A binder at this site has to satisfy two kinds of chemistry side by side: a patch of aromatic and aliphatic side chains ringed by charged groups, and the edge of a β-strand whose backbone offers hydrogen bonds. The target is a DeoR/GlpR transcriptional regulator from Lactobacillus, and the binder is a 63-residue miniprotein. The structures and binding changes all come from computed predictions of each variant's interface, not from measurement.

Target sequence: MKFERLNEIENILKINGSVSVNDLSKRFKVSKETIRKDLDYLSSKKKIGRVHGGAYSFEYNKSVPYSARDKMLVNEKKEIASIAADLIDDGNTLFIDSSTTSIQVLKKLLSDGKKLKVITNSLTCANIALKNDNIDIYMIGGSLNKKNMSFKTQTPEIYNSFNADYAVLSPSGIDVKCGITDKSASSSKMLSSFIKRAKHTLIVADHSKLDSVSAFSVSPLTEIDGIITDKINDSNSWQSAAQKYSFFIKEI

Starting binder: MSEIERLLAEMERRVEAAKASPDREPSPEDLKFLFHAWSRLKKLGVSVAVIDGNGVKIFMRDR

Co-folded model of the target and the binder:
């Protein structure tokens, strides 16, 4: 019982990055004092960090490589992509990030026969464009991050040279309070720039990215136009946020 | 009829059609209209939220 609870708390932290005493108390149907003792124990073993009312994972910020993410939640990402693709018109100019979900949107658009101009740092988008006459691509190049299949530019001022009809983006964290966040300073700057330079910003994200906060701020929710996701766990909070910050939110 | 009034009326019609549909989902064409109408209303200073799926709601404010 206690060993099983401690192991599950660690697993939740690995997936979510942080937990609250209140949520754990409800989940395991034990007192908040019992959860505090559990978190204090795990902290004394240097497995987690403590914060007021909760805990965080030392390991949360590890990047999962593109090749692994490309095999996760594939059906959900395709359904998200189908909805996003229906909003985008033939001949549109797109900012596309290097996320697996955003790549599924590009694949769906091409399957629908749409002609596009694409501005991206994604090596995967470049490979797709080599095999498809419907894409006119501009690569924002630089040093290659092989793990993420993306380029990091040394001249981020280049982002100011572009305008797009849509930004199709999948940040690592989306939270009702903290807004759009991501795991690295360089990707966060690119995402923020794409949001500012697009007529419409679509956030395409599976449920594992909702209610999650990464280390670098990208943008408040007031600056985006839509979120498309497979599942919303806290529907009331997201409905309130959509009304308050005036963005479109769609569950598959 | 003003642009705001026309957009709100047409948005409401398409939301009600989605709620009456067998799967309670907007068609792809209706979803596209709702997204663009919402974006236009936001630029005009009207606060509207569109929540889709198994509980599609459009939150409209008095103007």
């Amino acid at each position: 019982m206690k060993f099983e609870r401690l192991n599950e708390i660690e697993n939740i932290l690995k997936i979510n990055g942080s937990v609250s005493v209140n949520d754990l108390s409800k989940r395991f149907k034990v007192s908040k004092e019992t959860i505090r003792k559990d978190l204090d124990y795990l902290s004394s073993k240097k497995k987690i960090g403590r914060v007021h009312g909760g805990a965080y994972s030392f390991e949360y910020n590890k990047s999962v490589p593109y090749s692994a993410r490309d095999k996760m939640l594939v059906n959900e990402k395709k359904e998200i992509a189908s909805i996003a693709a229906d909003l985008i018109d033939d001949g549109n100019t797109l900012f596309i990030d290097s996320s697996t979900t955003s790549i599924q949107v590009l694949k769906k658009l091409l399957s629908d026969g749409k002609k596009l101009k694409v501005i991206t740092n994604s090596l995967t988008c470049a490979n797709i464009a080599l095999k498809n006459d419907n894409i006119d691509i501009y690569m924002i190049g630089g040093s290659l991050n092989k793990k993420n299949m993306s380029f990091k530019t040394q001249t981020p001022e280049i982002y100011n040279s572009f305008n797009a009809d849509y930004a199709v983006l999948s940040p690592s964290g989306i939270d009702v309070k903290c807004g759009i966040t991501d795991k690295s300073a360089s990707s966060s700057k690119m995402l923020s720039s794409f949001i500012k330079r697009a007529k419409h910003t679509l956030i395409v994200a599976d449920h594992s990215k909702l209610d999650s906060v990464s280390a670098f701020s990208v943008s408040p929710l007031t600056e985006i136009d839509g979120i498309i996701t497979d599942k919303i766990n806290d529907s009331n909070s997201w409905q309130s946020a959509a009304q308050k910050y005036s963005f479109f939110i769609k569950e598959i | 009829m003003s642009e705001i009034e026309r957009l709100l009326a047409e948005m409401e019609r398409r939301v009600e059609a989605a709620k009456a549909s067998p799967d309670r989902e907007p068609s792809p064409e209706d979803l596209k209209f709702l997204f663009h109408a919402w974006s236009r209303l936001k630029k005009l200073g009207v606060s509207v939220a569109v929540i889709d799926g198994n509980g599609v709601k459009i939150f409209m404010r008095d103007r």

At the start, the binder's second helix sets Phe35 among target residues Leu87, Tyr166, His200, Leu202, Asp225 and Phe248. Its first strand runs along the target's, with binder Val50 and Asp52 making backbone hydrogen bonds to target Ile249. Every replacement is made in the binder, on the running best.

The first trial makes His36Leu and Met60Arg, and with them the binder is predicted to grip more tightly than the starting design. On the second helix, His36 hydrogen-bonds to target Tyr166, whereas leucine only grazes Tyr166 and His200. Position 60, on the second strand, has no lasting contact either way. The contacts do not explain the gain, and both replacements are carried forward.

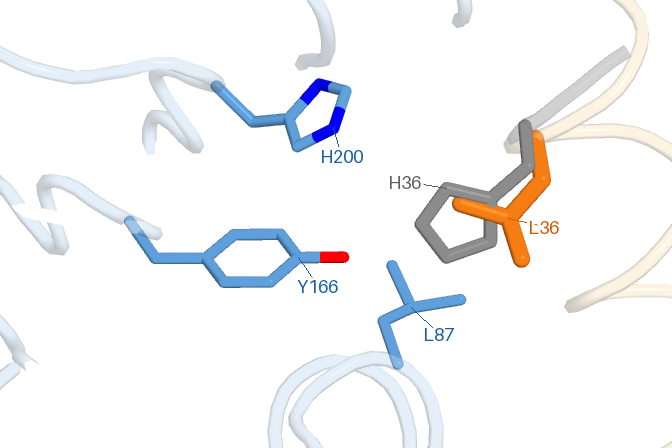
His36Leu beside target Leu87, Tyr166 and His200, with the old side chain in gray, the new one in orange and target residues in blue. Dashes in these pictures mark polar contacts in a single prediction; the text goes by what most predictions agree on, which may be fewer bonds.

Next, Phe59Leu lowers predicted binding. This second-strand phenylalanine lies against Gln239 and Gln243 on a target helix, and the smaller leucine reaches only Gln243. Binder Asp52 also loses its backbone bonds, which new contacts with target Ser246 apparently cannot offset. Phe59 stays.

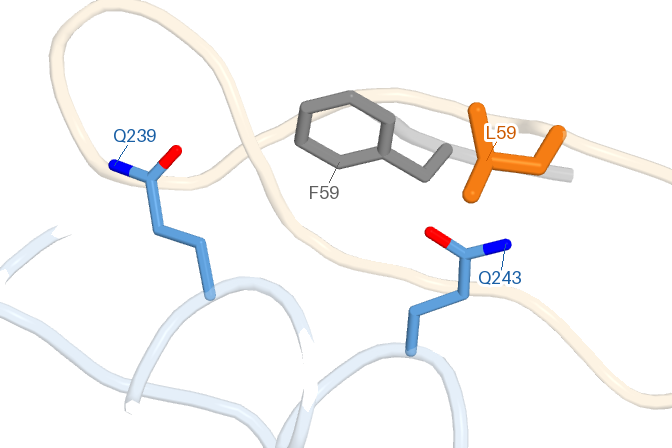
Phe59Leu with target Gln239 and Gln243.

For Pro28Asn, we'd expect weaker binding than the running best's. Pro28, early in the second helix, only brushes target Asp86. The asparagine variant cannot be placed reliably on the target, so there are no new contacts to explain the loss, and it is set aside.

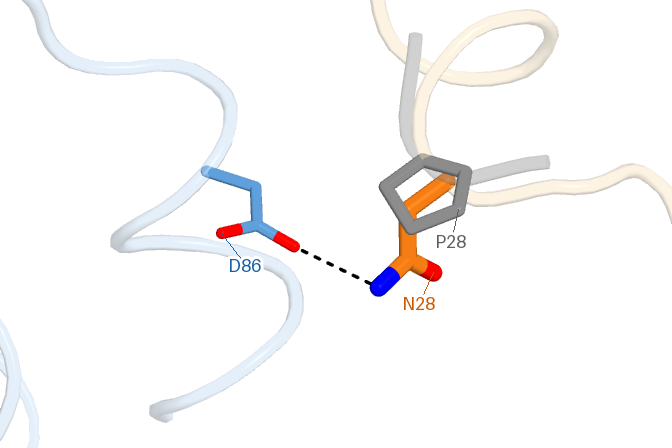
Pro28Asn with target Asp86.

On Asp52Gln, the computed verdict is a loss. Asp52 forms a salt bridge with target Lys250 and backbone bonds with Ile249 and Glu251. Neutral glutamine still rests on the lysine but gives up the salt bridge and the bond to Glu251, a plausible cause of the drop. The aspartate remains.

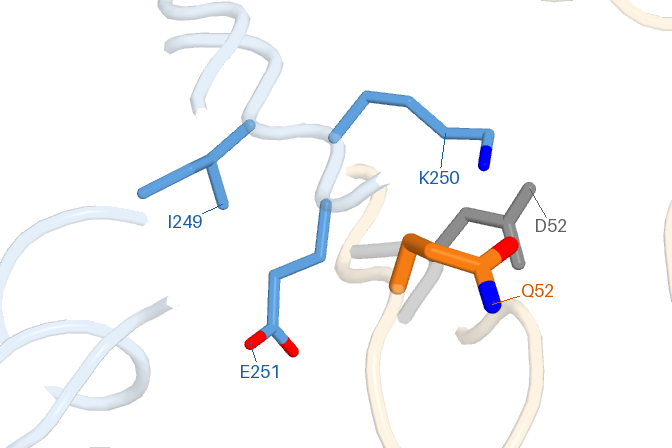
Asp52Gln with target Ile249, Lys250 and Glu251.

The variant with Phe35Gln and Val50Phe loses a great deal of predicted affinity and is dropped. It has no dependable bound structure. A polar amide is probably a poor substitute for a ring in the largely hydrophobic pocket around position 35, and phenylalanine may be too bulky where Val50 meets target Phe248, but this trial cannot separate the two.

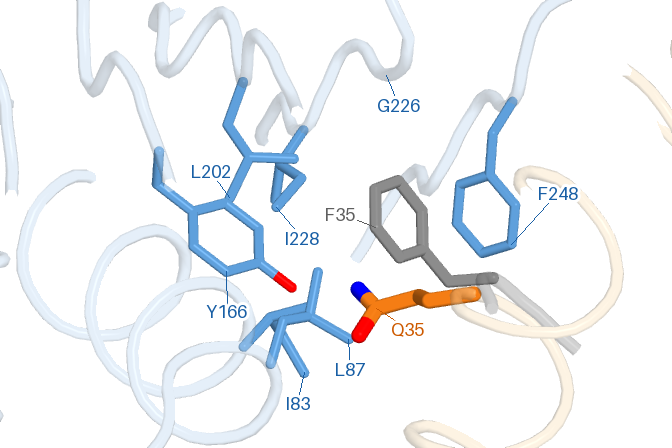
Phe35Gln, with the variant laid onto the earlier design's pose, among target Ile83, Leu87, Tyr166, Leu202, Gly226, Ile228 and Phe248.

After Ser47Glu and Val50Phe, binding is reduced, as modelled. In the binder's loop, Glu47 leans on target Ser246, which serine hardly reached. Phe50 still touches target Phe248, but the backbone bonds from binder positions 50 and 52 are gone, suggesting that the larger ring pries the strands apart. Neither replacement is kept.

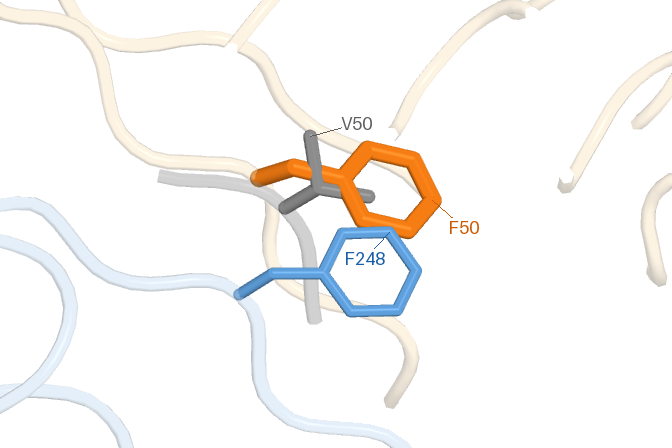
Val50Phe against target Phe248.

Once Ser39Arg, Asp52Trp and Gly53Tyr are made, the binder is predicted to hold on more loosely than the running best. Arg39 keeps serine's hydrogen bond to target His200 and adds one to Tyr166, while Tyr53 spreads over target Ile232, Ser235, Gln239, Ile249 and Glu251. Trp52 gains target Phe248 but forfeits the salt bridge, and binder Lys32 and Lys42 lose contacts. Added contacts evidently need not improve the fit, and all three are discarded.

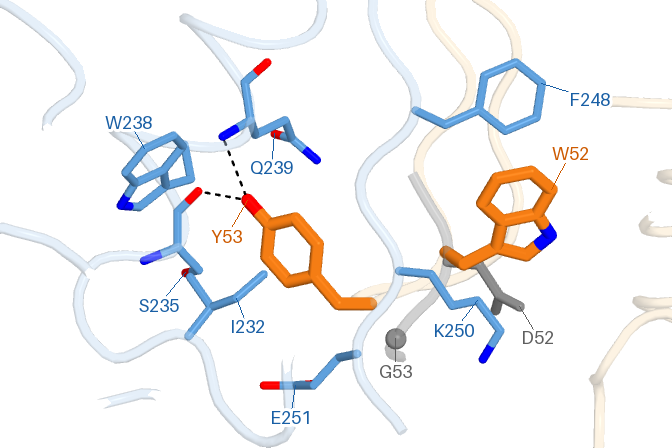
Asp52Trp and Gly53Tyr with target Ile232, Ser235, Trp238, Gln239, Phe248, Lys250 and Glu251.

Together, Pro28Arg, Trp38Gln and Asp52Leu raise predicted binding greatly. Arg28 reaches where proline could not, forming a salt bridge with target Asp86 and hydrogen bonds with Ser82. Further along the helix, Gln38 sheds much of tryptophan's packing but keeps target Phe247 and the bond to Ser246's backbone, while binder Lys42 gains bonds to the backbone of target Tyr245 and Ser246. Leu52 trades the salt bridge for contact with target Phe248 and preserves the strand pairing. Credit cannot be divided here, and all three enter the running best.

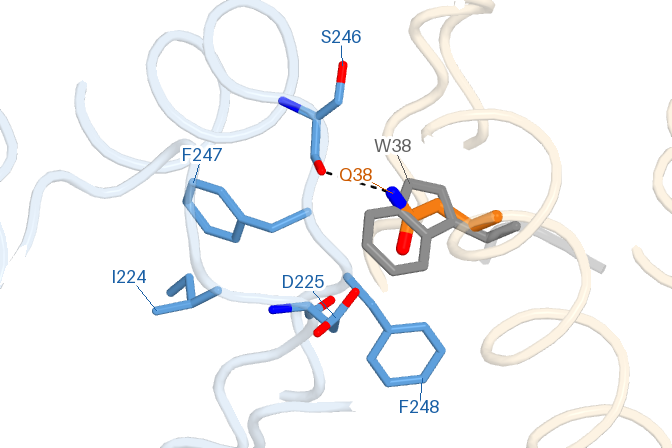
Trp38Gln with target Ile224, Asp225, Ser246, Phe247 and Phe248.

For Gly53Arg with Phe59Leu, we'd expect binding on par with the running best's. Where the loop glycine made only glancing contact, arginine forms a salt bridge with target Glu251 and touches Ser235. Leu59 now meets both target Gln239 and Gln243. Since Phe59Leu alone was unfavorable earlier, the two effects may cancel, although the background has changed. Neither is adopted.

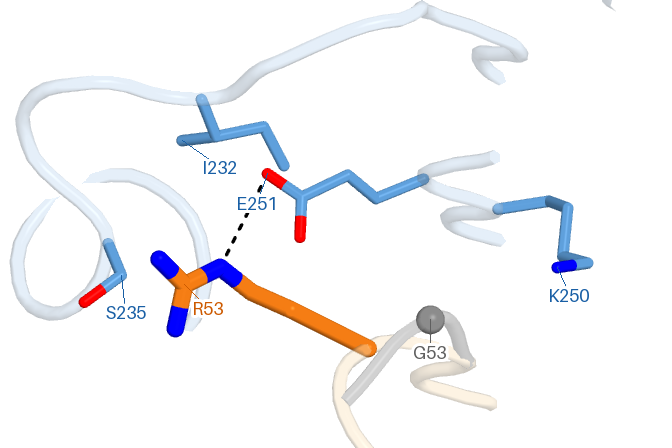
Gly53Arg with target Ile232, Ser235, Lys250 and Glu251.

On Lys42Trp, Ala49Tyr and Leu52Arg, the computed verdict is a heavy loss. Lys42 had donated hydrogen bonds to the backbone of target Thr222, Ile224, Tyr245 and Ser246, and Ala49 had fitted against target Ala242 and Gln243. The binder now docks differently, with Trp42 and Tyr49 on target Phe248 and Lys250, and Arg52 near the lysine's old site. The original arrangement probably cannot accommodate this set, which is dropped.

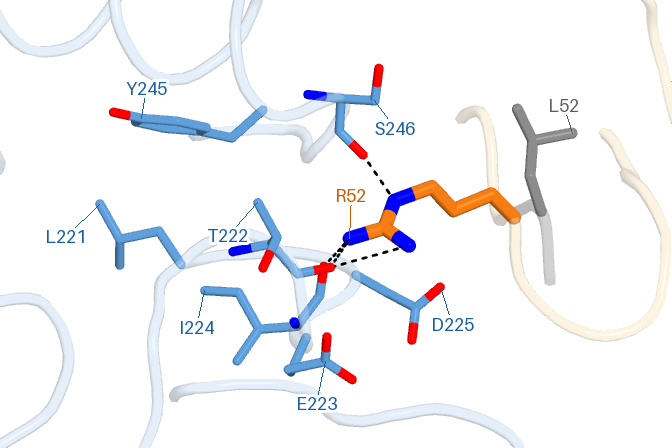
Leu52Arg, with the old binder laid onto the new pose, near target Leu221, Thr222, Glu223, Ile224, Asp225, Tyr245 and Ser246.

The variant with Phe35Leu and Leu52Asp loses much of its predicted affinity and is not kept. Of the whole pocket that Phe35 filled, leucine retains only target Phe248, and Asp52 has no stable contact where Leu52 paired with the target strand. Aspartate made that pairing in earlier designs, so suspicion falls on the missing ring.

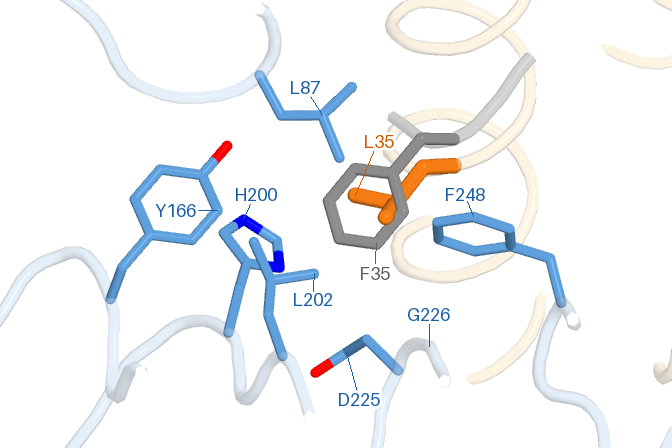
Phe35Leu among target Leu87, Tyr166, His200, Leu202, Asp225, Gly226 and Phe248.

After Leu52Arg and Arg61Lys, modelled binding is sharply reduced. Arg52 touches only target Glu251, without leucine's backbone bonds or its packing against Phe248 and Lys250. A positive charge beside that lysine may be repelled. In the binder's tail, Lys61 also loses arginine's bond to the backbone of target Lys244, so either replacement could contribute. The running best stands.

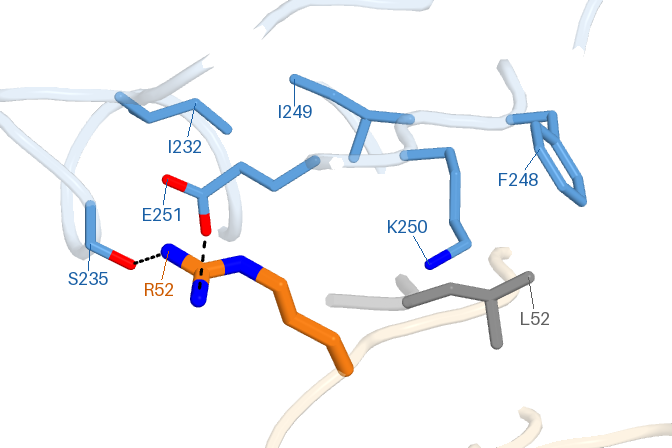
Leu52Arg with target Ile232, Ser235, Phe248, Ile249, Lys250 and Glu251.

Once Gln38Val is made, the binder is predicted to grip more tightly than the running best. Valine gives up the hydrogen bond to the backbone of target Ser246 but stays against Phe247, where a compact nonpolar group may be cheaper to bury than a flexible amide. Elsewhere, binder Ile51 gains contact with target Ile249, and binder Asn54 bonds to target Glu251. Val38 is carried forward.

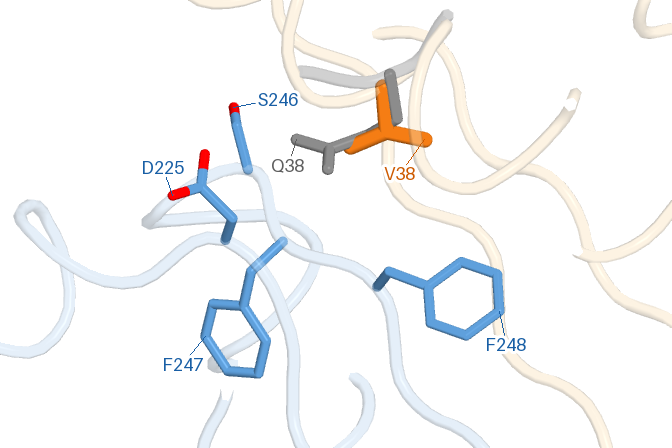
Gln38Val with target Asp225, Ser246, Phe247 and Phe248.

In the loop after the first strand, Asn54Lys lowers predicted binding. One might expect lysine to pair with target Glu251, but it finds no lasting partner and asparagine's hydrogen bond is lost. The shorter side chain probably suits the geometry better, and it stays.

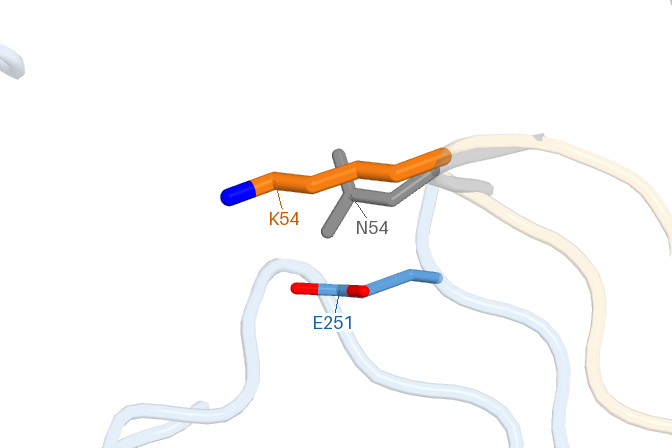
Asn54Lys with target Glu251.

For Leu36Thr with Ser39His, we'd expect weaker binding than the running best's. Leu36 by now rests on target His200, and the shorter threonine loses that contact. Ser39 hydrogen-bonds to both target His200 and Asp225, whereas histidine touches both but bonds only to Asp225. The bond from binder Asn54 disappears too. Any of these losses could matter, and the pair is set aside.

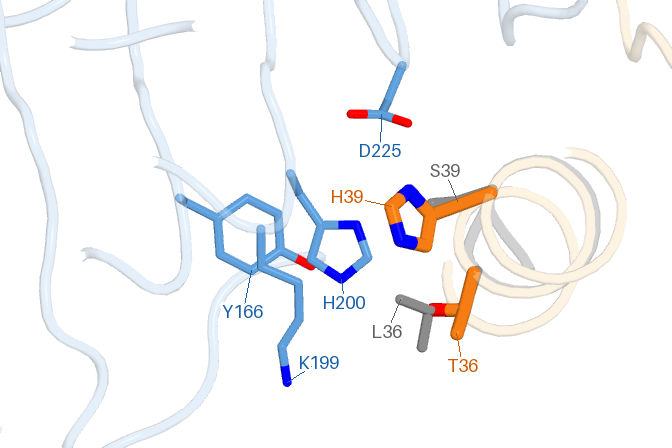
Ser39His and Leu36Thr with target Tyr166, Lys199, His200 and Asp225.

On Leu52Asp alone, the computed verdict is neutral. Aspartate keeps the backbone bonds to target Ile249 and Glu251 and exchanges packing against Phe248 for the salt bridge with Lys250, apparently a roughly even trade. This points more firmly to Phe35Leu in the earlier paired loss, and suggests that positions 28 and 38 had more to do with the large gain than position 52 did. Leu52 remains.

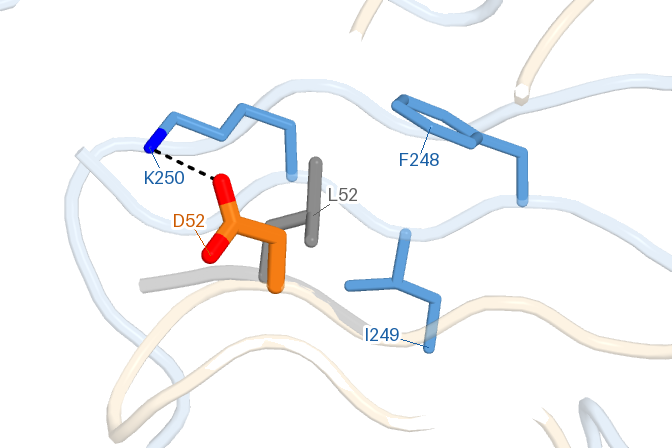
Leu52Asp with target Phe248, Ile249 and Lys250.

The variant with Leu36Ile and Leu52Met loses a great deal of predicted affinity and is discarded. Ile36 still meets target His200, and Met52 keeps the backbone pairing but no longer touches target Phe248. Binder Lys57 also loses its bond to target Gln239. A β-branched residue may suit the helix less well, but such small contact changes do not explain the size of the fall.

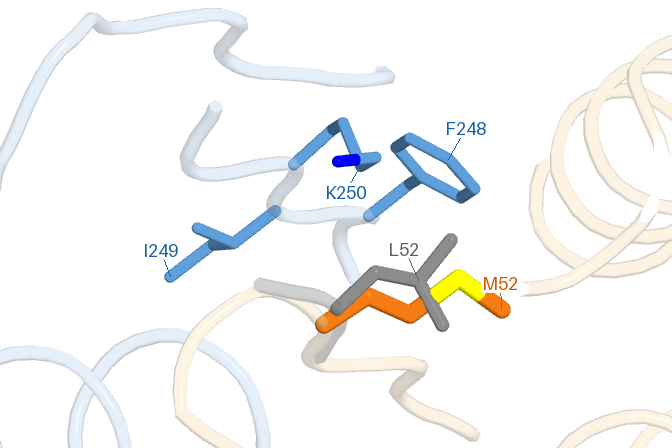
Leu52Met with target Phe248, Ile249 and Lys250.

After Leu31Phe and Val50Tyr, binding is predicted to be greatly reduced. On the helix, Phe31 meets the same target residues as leucine did (Ile83, Leu87, Phe248 and Lys250), and Tyr50 keeps valine's contacts. Their neighbors give way, however: binder Ile51 leaves target Ala242, and binder Leu52 loses target Phe248 and its bond to Glu251. Two added rings around Phe248 probably overcrowd the interface, and neither is kept.

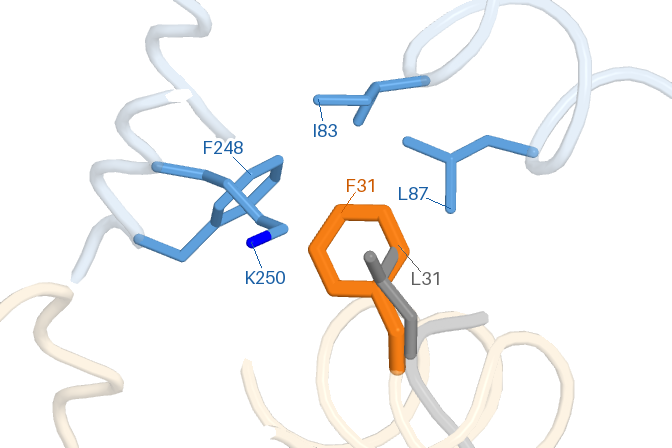
Leu31Phe with target Ile83, Leu87, Phe248 and Lys250.

The best design overall is the one from the Gln38Val trial. It differs from the start by Pro28Arg, His36Leu, Trp38Val, Asp52Leu and Met60Arg, and it is predicted to bind far better, with a confidently modelled interface.

Final binder: MSEIERLLAEMERRVEAAKASPDREPSREDLKFLFLAVSRLKKLGVSVAVILGNGVKIFRRDR

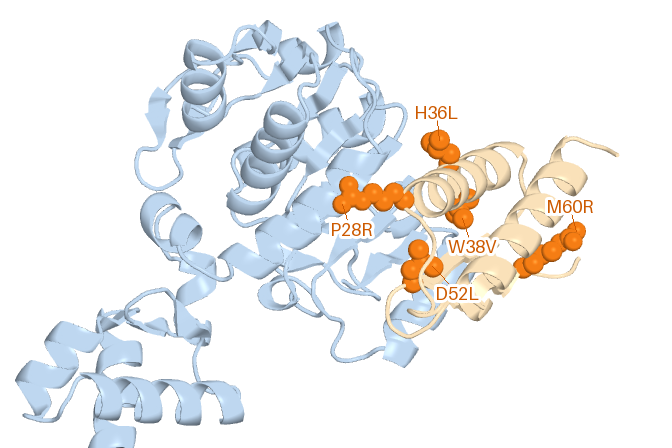
The whole final complex, with the target in pale blue, the binder in pale orange and the side chains that differ from the start as orange spheres.

The predictions favor a binder whose helix covers the target's hydrophobic patch while its strand pairs with target Ile249 and Glu251. On the helix, that means phenylalanine at 35, flanked by leucines at 31 and 36 and a compact nonpolar residue at 38. Polar binder residues secure the rim: Arg28 against target Asp86, Ser39 between target His200 and Asp225, and Lys42 among the target's backbone carbonyls. Along the strand, the favored choices are a small residue at 49, valine at 50, and either leucine or aspartate at 52, with Asn54 reaching target Glu251 and Phe59 lying on the target helix.

The predictions argue against removing the ring at binder position 35, putting an aromatic residue at 50, or using asparagine at 28, glutamine at 52 or lysine at 54. Arginine, methionine and tryptophan at 52 and bulkier residues at 31, 39, 42 and 49 are also suspect, although, like the changes at 35 and 50, they were tried only in combination. Above all, they disfavor extra bulk or charge that disturbs the backbone pairing between the two strands.